# Side-chain swaps in a minibinder against IscX

The target was the protein IscX from Pseudomonadota.

Target sequence: MQKNSEINWIDIYQIVDLLIQLHSNENPKTISFVKLRELIVNLPNFKGDKNRCNEKILESIQMTWIDEIS

Starting binder sequence: PPETRAEARARHRATIERFAPLLRKIGDGPDGNTVVNIAAAVIVTGRASPAEREAFFQAYDTVMGRIDRNPDFSPDEAAALKALLEAIKRELQ

Predicted starting complex, target first:
């Protein structure tokens, strides 16, 4: 399994690891879903279909991000 | 003895990492996207709204059939993914 695997919407923990690393100045408790989606689609190696994002997966990523930095 | 919060998180992370490649093989369309996104969210949070549970149940049989008919799943991969989805369905009932 290669280290640089593609990242898709359901790779919740990989996404959160990158958000913490690259966007530590953002507050995940207050970020809008519009902004959160924007940050995720611009992550390195992100290859998810930009049109297949839904609110449930964004909620899960946000909650995981909050939990990881608490 | 009950699992600690840290142990649960590690288990949830390992589950997502193991199953995300298999979940991606289910394929596109509303039924596939519904089952895949809700399954991933339930693994991480343990929660789905009543509407999300109903949507998962309505798409479930279609997705199970896709797994059975998709030659890109080995028998072991198909069995593991179906067992995961069965466990999630049971949790949501």
């Amino acid at each position: 399994m290669q280290k640089n695997s593609e990242i898709n919407w359901i790779d919740i923990y990989q996404i959160v690891d990158l958000l913490i690393q690259l966007h530590s100045n953002e507050n995940p408790k207050t970020i809008s879903f519009v902004k959160l989606r924007e940050l995720i689609v611009n992550l390195p190696n992100f290859k998810g279909d930009k049109n297949r994002c839904n609110e449930k997966i964004l909620e899960s990523i946000q909650m995981t991000w909050i939990d990881e930095i608490s | 003895p009950p699992e600690t919060r840290a142990e649960a998180r590690a288990r949830h992370r390992a589950t997502i990492e193991r199953f995300a490649p298999l979940l991606r093989k289910i394929g596109d369309g509303p039924d596939g996207n519904t089952v895949v996104n809700i399954a991933a969210a339930v693994i991480v949070t343990g929660r789905a709204s009543p509407a999300e549970r109903e949507a998962f149940f309505q798409a479930y049989d279609t997705v199970m059939g896709r797994i059975d008919r998709n030659p890109d799943f080995s028998p072991d991969e198909a069995a593991a993914l179906k067992a995961l989805l069965e466990a999630i369905k049971r949790e949501l009932q």

All structures and binding changes described here were predicted by computation, not observed in an experiment.

## 1. A20->F

The predicted consequence of A20->F was greatly weakened binding relative to the starting design, which remained the template. In the binder's first helix, A20 had rested against target I10. With phenylalanine there, the complex could not be modelled reliably, suggesting that the site had room for a methyl group but not a ring.

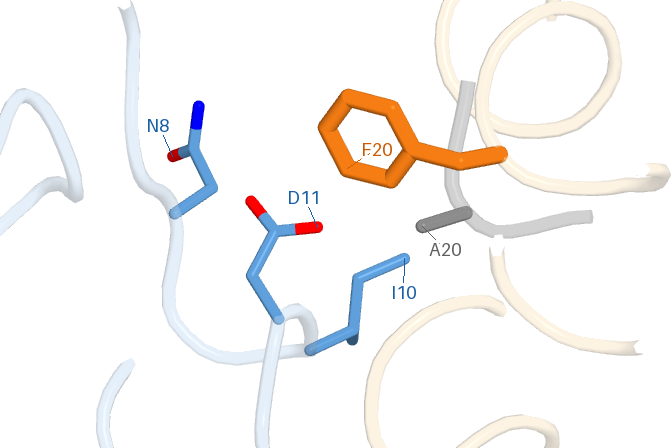
A20->F, with the old side chain in gray, the new one in orange and target N8, I10 and D11 in blue. These views use one predicted model apiece and draw its polar contacts as dashes; the text counts only contacts that most of the models share.

## 2. V44->Y

Carrying V44->Y, the binder was expected to bind far less readily. Its V44, in helix 2, had nestled against target I12 and Y13, whereas the variant found no dependable placement. Tyrosine was probably too long for a hydrophobic patch that suited compact valine.

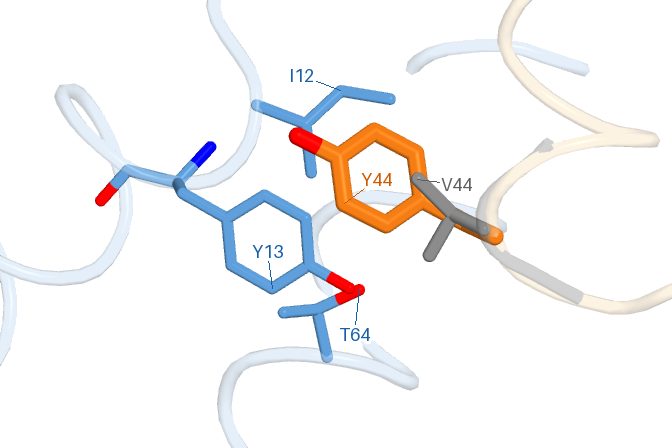
V44->Y laid onto the template's pose, beside target I12, Y13 and T64.

## 3. A40->S

The swap A40->S was classed as affinity-reducing in the prediction. Binder A40, in helix 2, had also touched target I10, and the variant's position on the target was uncertain. Serine adds only a hydroxyl, but burying that polar group against isoleucine may have been costly.

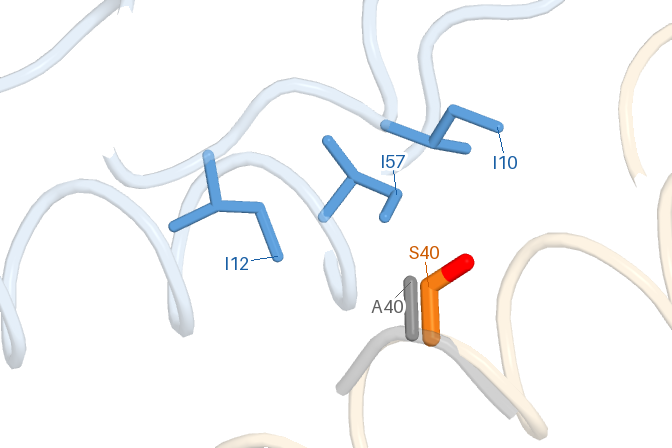
A40->S near target I10, I12 and I57.

## 4. A41->E

In terms of predicted binding, A41->E made the binder inferior to the template. The alanine, in helix 2, had lain against target K56. Although glutamate can pair with lysine, no trustworthy bound arrangement emerged, perhaps because the longer side chain did not fit.

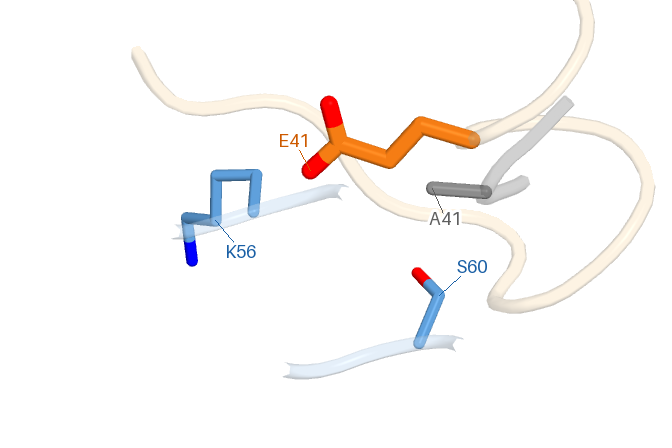
A41->E beside target K56 and S60.

## 5. D28->N

The D28->N variant's modelled binding roughly paralleled the template's, and the swap was not kept. In a binder loop, D28 had formed a salt bridge with target R52. Asparagine instead leaned on R52 and hydrogen-bonded to both it and target D49, which plausibly compensated for the lost charge pair.

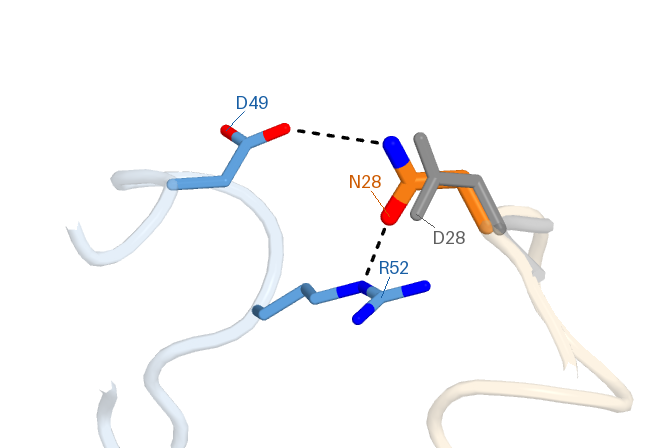
D28->N with target D49 and R52.

## 6. N33->Q

N33->Q resulted in stronger predicted binding, and this variant became the template. Asparagine, in the binder's second helix, had only grazed target R52, whereas glutamine settled against it. The extra methylene apparently supplied reach while preserving the neutral amide.

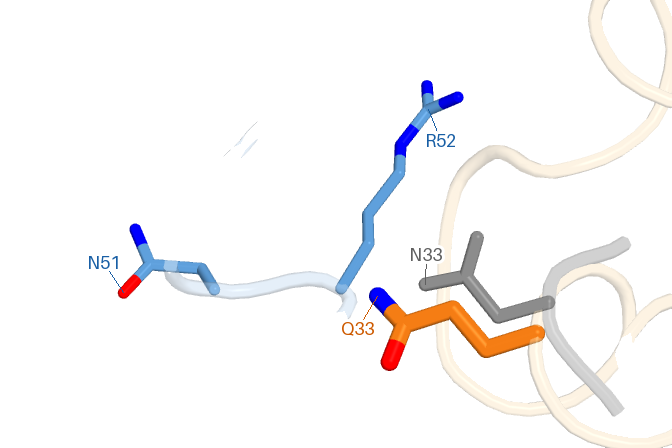
N33->Q near target N51 and R52.

## 7. A41->R

With A41->R, the binder was predicted to engage the target less readily than the new template did. Arginine traded alanine's contact with target K56 for a salt bridge to target E59. Along the same helix, however, binder N37, A40 and V44 lost their respective contacts with target N54, I10 and I12. Since long side chains of either charge had fared worse here, size was the likely problem.

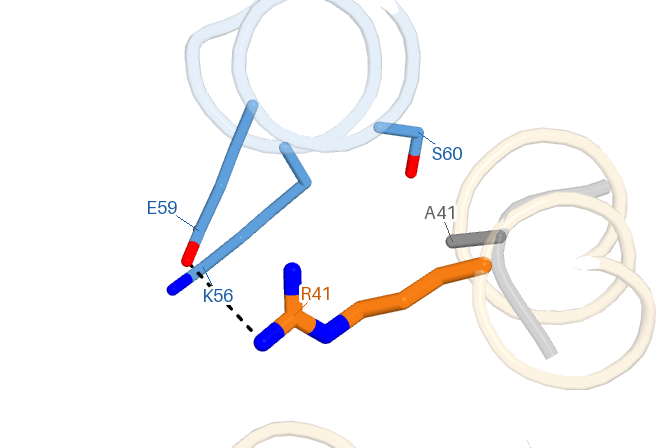
A41->R among target K56, E59 and S60.

## 8. R13->K

The R13->K variant fell into the affinity-reducing class, as computed. In helix 1, binder R13 had lain against target Y13 and formed a salt bridge with target D17. Lysine kept the tyrosine contact but not the bridge, and binder R24 also parted from target N8. Positive charge alone seemed insufficient without arginine's longer reach and broad guanidinium group.

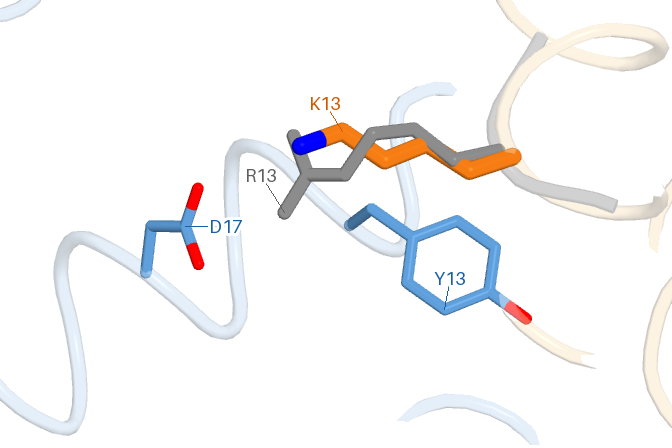
R13->K with target Y13 and D17.

## 9. D28->G

For binding the target, D28->G was expected to leave the binder inferior to the template. Glycine gave up the loop's salt bridge to target R52 and made no lasting contact in its place. As asparagine had been tolerated, this template seemed to benefit from a polar side chain here, charged or not. A floppier loop may also have contributed.

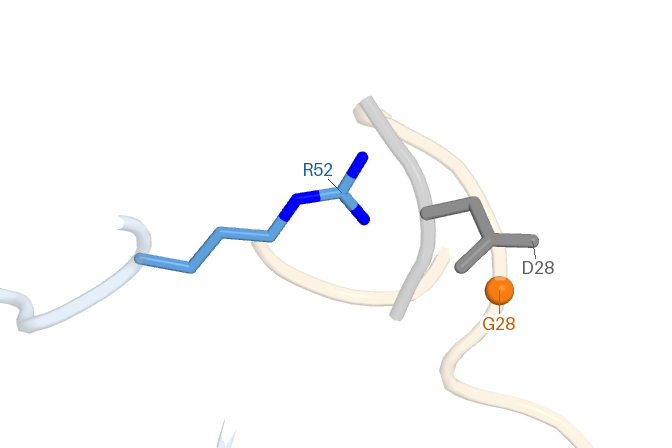
D28->G beside target R52.

## 10. E52->K

The E52->K variant's computed binding fell far short of the template's. In helix 3, binder E52 had pressed against target K56 and formed a salt bridge with it, despite lying near the similarly charged target E59. The variant yielded no reliable complex, probably because attraction to K56 had turned into repulsion.

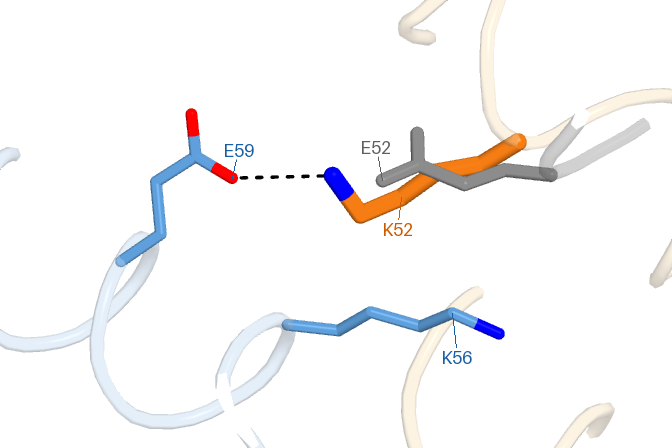
E52->K near target K56 and E59.

## 11. N37->D

The modelled consequence of N37->D was greatly strengthened binding, so the swap joined N33->Q in the template. In helix 2, binder N37 had touched target N54 and I57. Aspartate stayed against N54, hydrogen-bonded to it and formed a salt bridge with target R52.

Meanwhile, binder D28 lost its own bridge to R52, and binder H12 left target Y13. Adding a negative charge without extra bulk apparently gave R52 a better-placed partner, outweighing those losses.

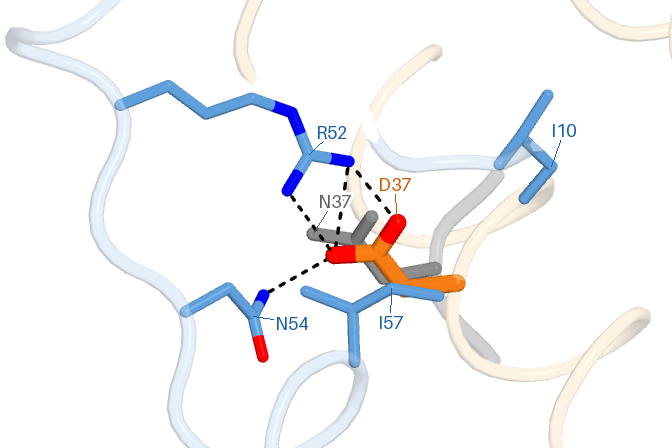
N37->D among target I10, R52, N54 and I57.

## 12. A80->E

Once given A80->E, the binder was expected to bind less readily than the updated template. Neither residue at this position in helix 4 made sustained contact with the target, and binder H12 actually regained its contact with target Y13. The contacts did not explain the decline.

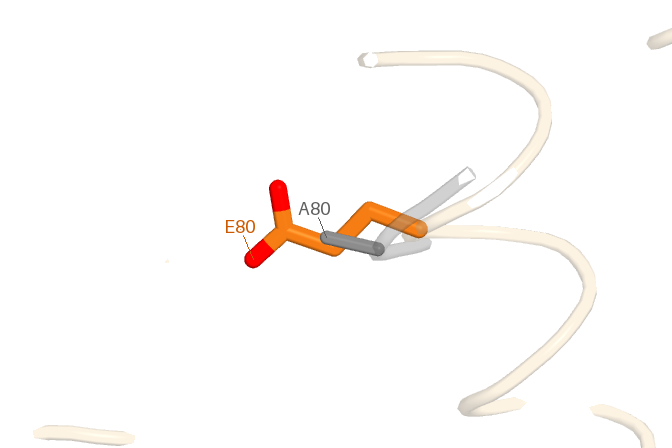
A80->E, with no target residue close enough to be drawn.

## 13. A48->D

A48->D was classed as about neutral for predicted affinity and was not carried forward. In this binder loop, alanine and aspartate alike only brushed target K56, although binder R9 gained a contact with target D67. An opposite charge nearby seemed to offer little when no salt bridge formed.

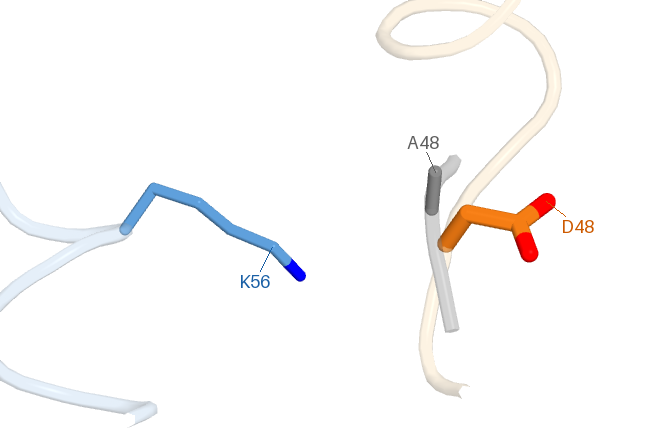
A48->D near target K56.

## 14. Q33->L

In modelled binding, Q33->L made the binder far inferior to the template. Leucine sat against target R52 just as glutamine had, so the contacts alone did not account for the loss. One possibility was that this charged neighborhood favored a polar amide over a branched hydrocarbon.

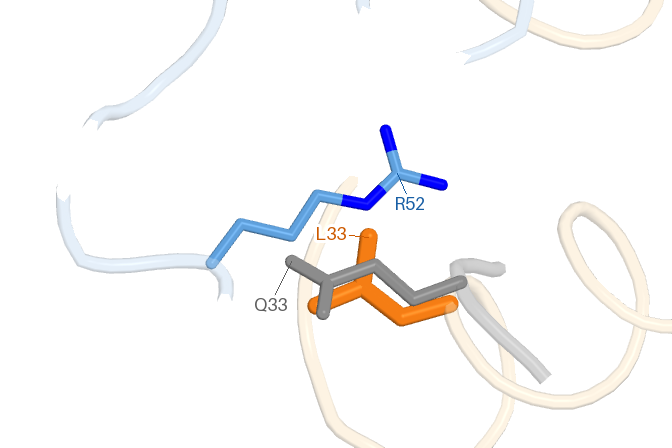
Q33->L beside target R52.

## 15. Q33->E

The Q33->E variant underperformed the template by a wide margin in predicted binding. Glutamate preserved glutamine's shape and its contact with target R52, but formed no salt bridge. Binder D37, a helical turn away, already paired with that arginine, so another acid may have brought mostly repulsion. Taken with asparagine and leucine, this suggested that the position needed both length and a neutral, polar tip.

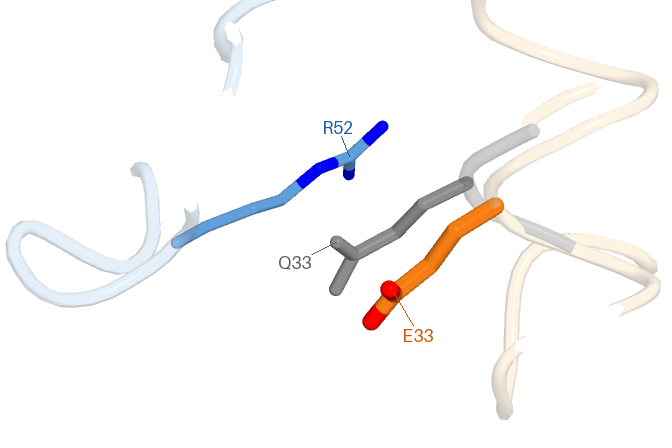
Q33->E with target R52.

## 16. R24->K

R24->K led to weaker computed binding. In helix 1, binder R24 had rested on target N8 while forming a salt bridge with target D11. Lysine retained the bridge but touched target I10 instead of N8, and binder T45 picked up a contact with target S60. Arginine's flat, hydrogen-bonding head presumably suited this target loop better than lysine's amine.

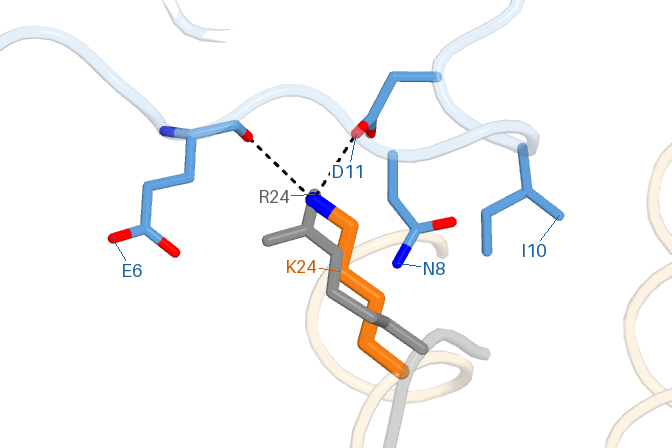
R24->K among target E6, N8, I10 and D11.

## 17. T45->G

Bearing T45->G, the binder was predicted to bind more readily, and the variant became the template. In the loop after helix 2, threonine had lain against target M63, which glycine scarcely reached. Neighboring binder V44 took up contact with M63 while letting go of target I12. Removing a side chain, or freeing the backbone, may have let the valine settle more favorably.

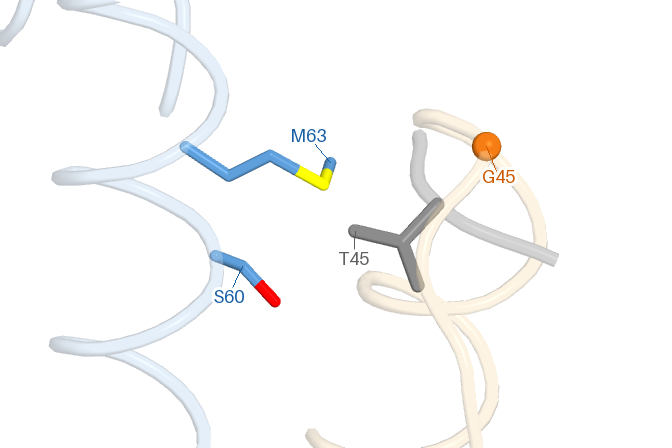
T45->G near target S60 and M63.

## The resulting design

The best design overall combined N33->Q, N37->D and T45->G. Its predicted binding was far better than the starting design's, and its interface was modelled with confidence.

Final binder sequence: PPETRAEARARHRATIERFAPLLRKIGDGPDGQTVVDIAAAVIVGGRASPAEREAFFQAYDTVMGRIDRNPDFSPDEAAALKALLEAIKRELQ

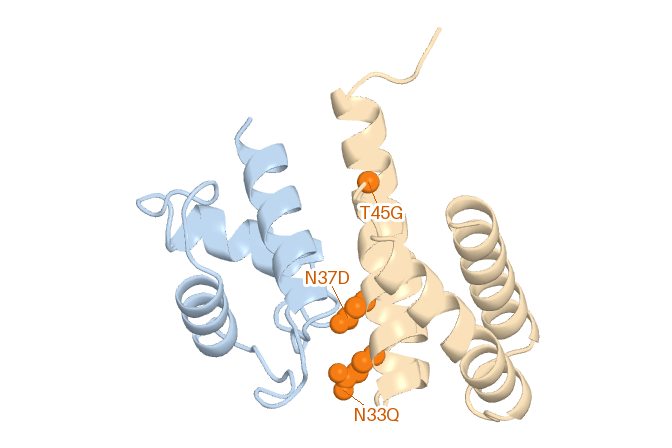
The whole final complex, with the target in pale blue, the binder in pale orange and the side chains that differ from the start as orange spheres.

## What the predictions favored against IscX

Along the binder's first helix, the predictions favored arginine over lysine at positions 13 and 24. In the final complex, binder R13 lay against target Y13 and paired with target D17 and E68, while binder R24 engaged target N8 and D11.

The target's hydrophobic residues were met by modestly sized aliphatic side chains: binder A20 and V36 on target I10, binder I16 on target Y13, and binder V44 on target Y13 and M63. Glycine was preferred to threonine at binder position 45.

Around the target's basic residues, the predictions favored precisely placed acids, with binder D37 pairing with target R52 and binder E52 with target K56. Binder position 33, although also facing R52, did best with neutral glutamine.

The binder changes to avoid, by these predictions, were aromatic bulk at 20 or 44, serine at 40, long charged residues at 41, leucine or glutamate at 33, and a positive charge at 52. Glycine at 28 was also unfavorable while that position still engaged target R52, as was glutamate at 80, for reasons the contacts did not reveal.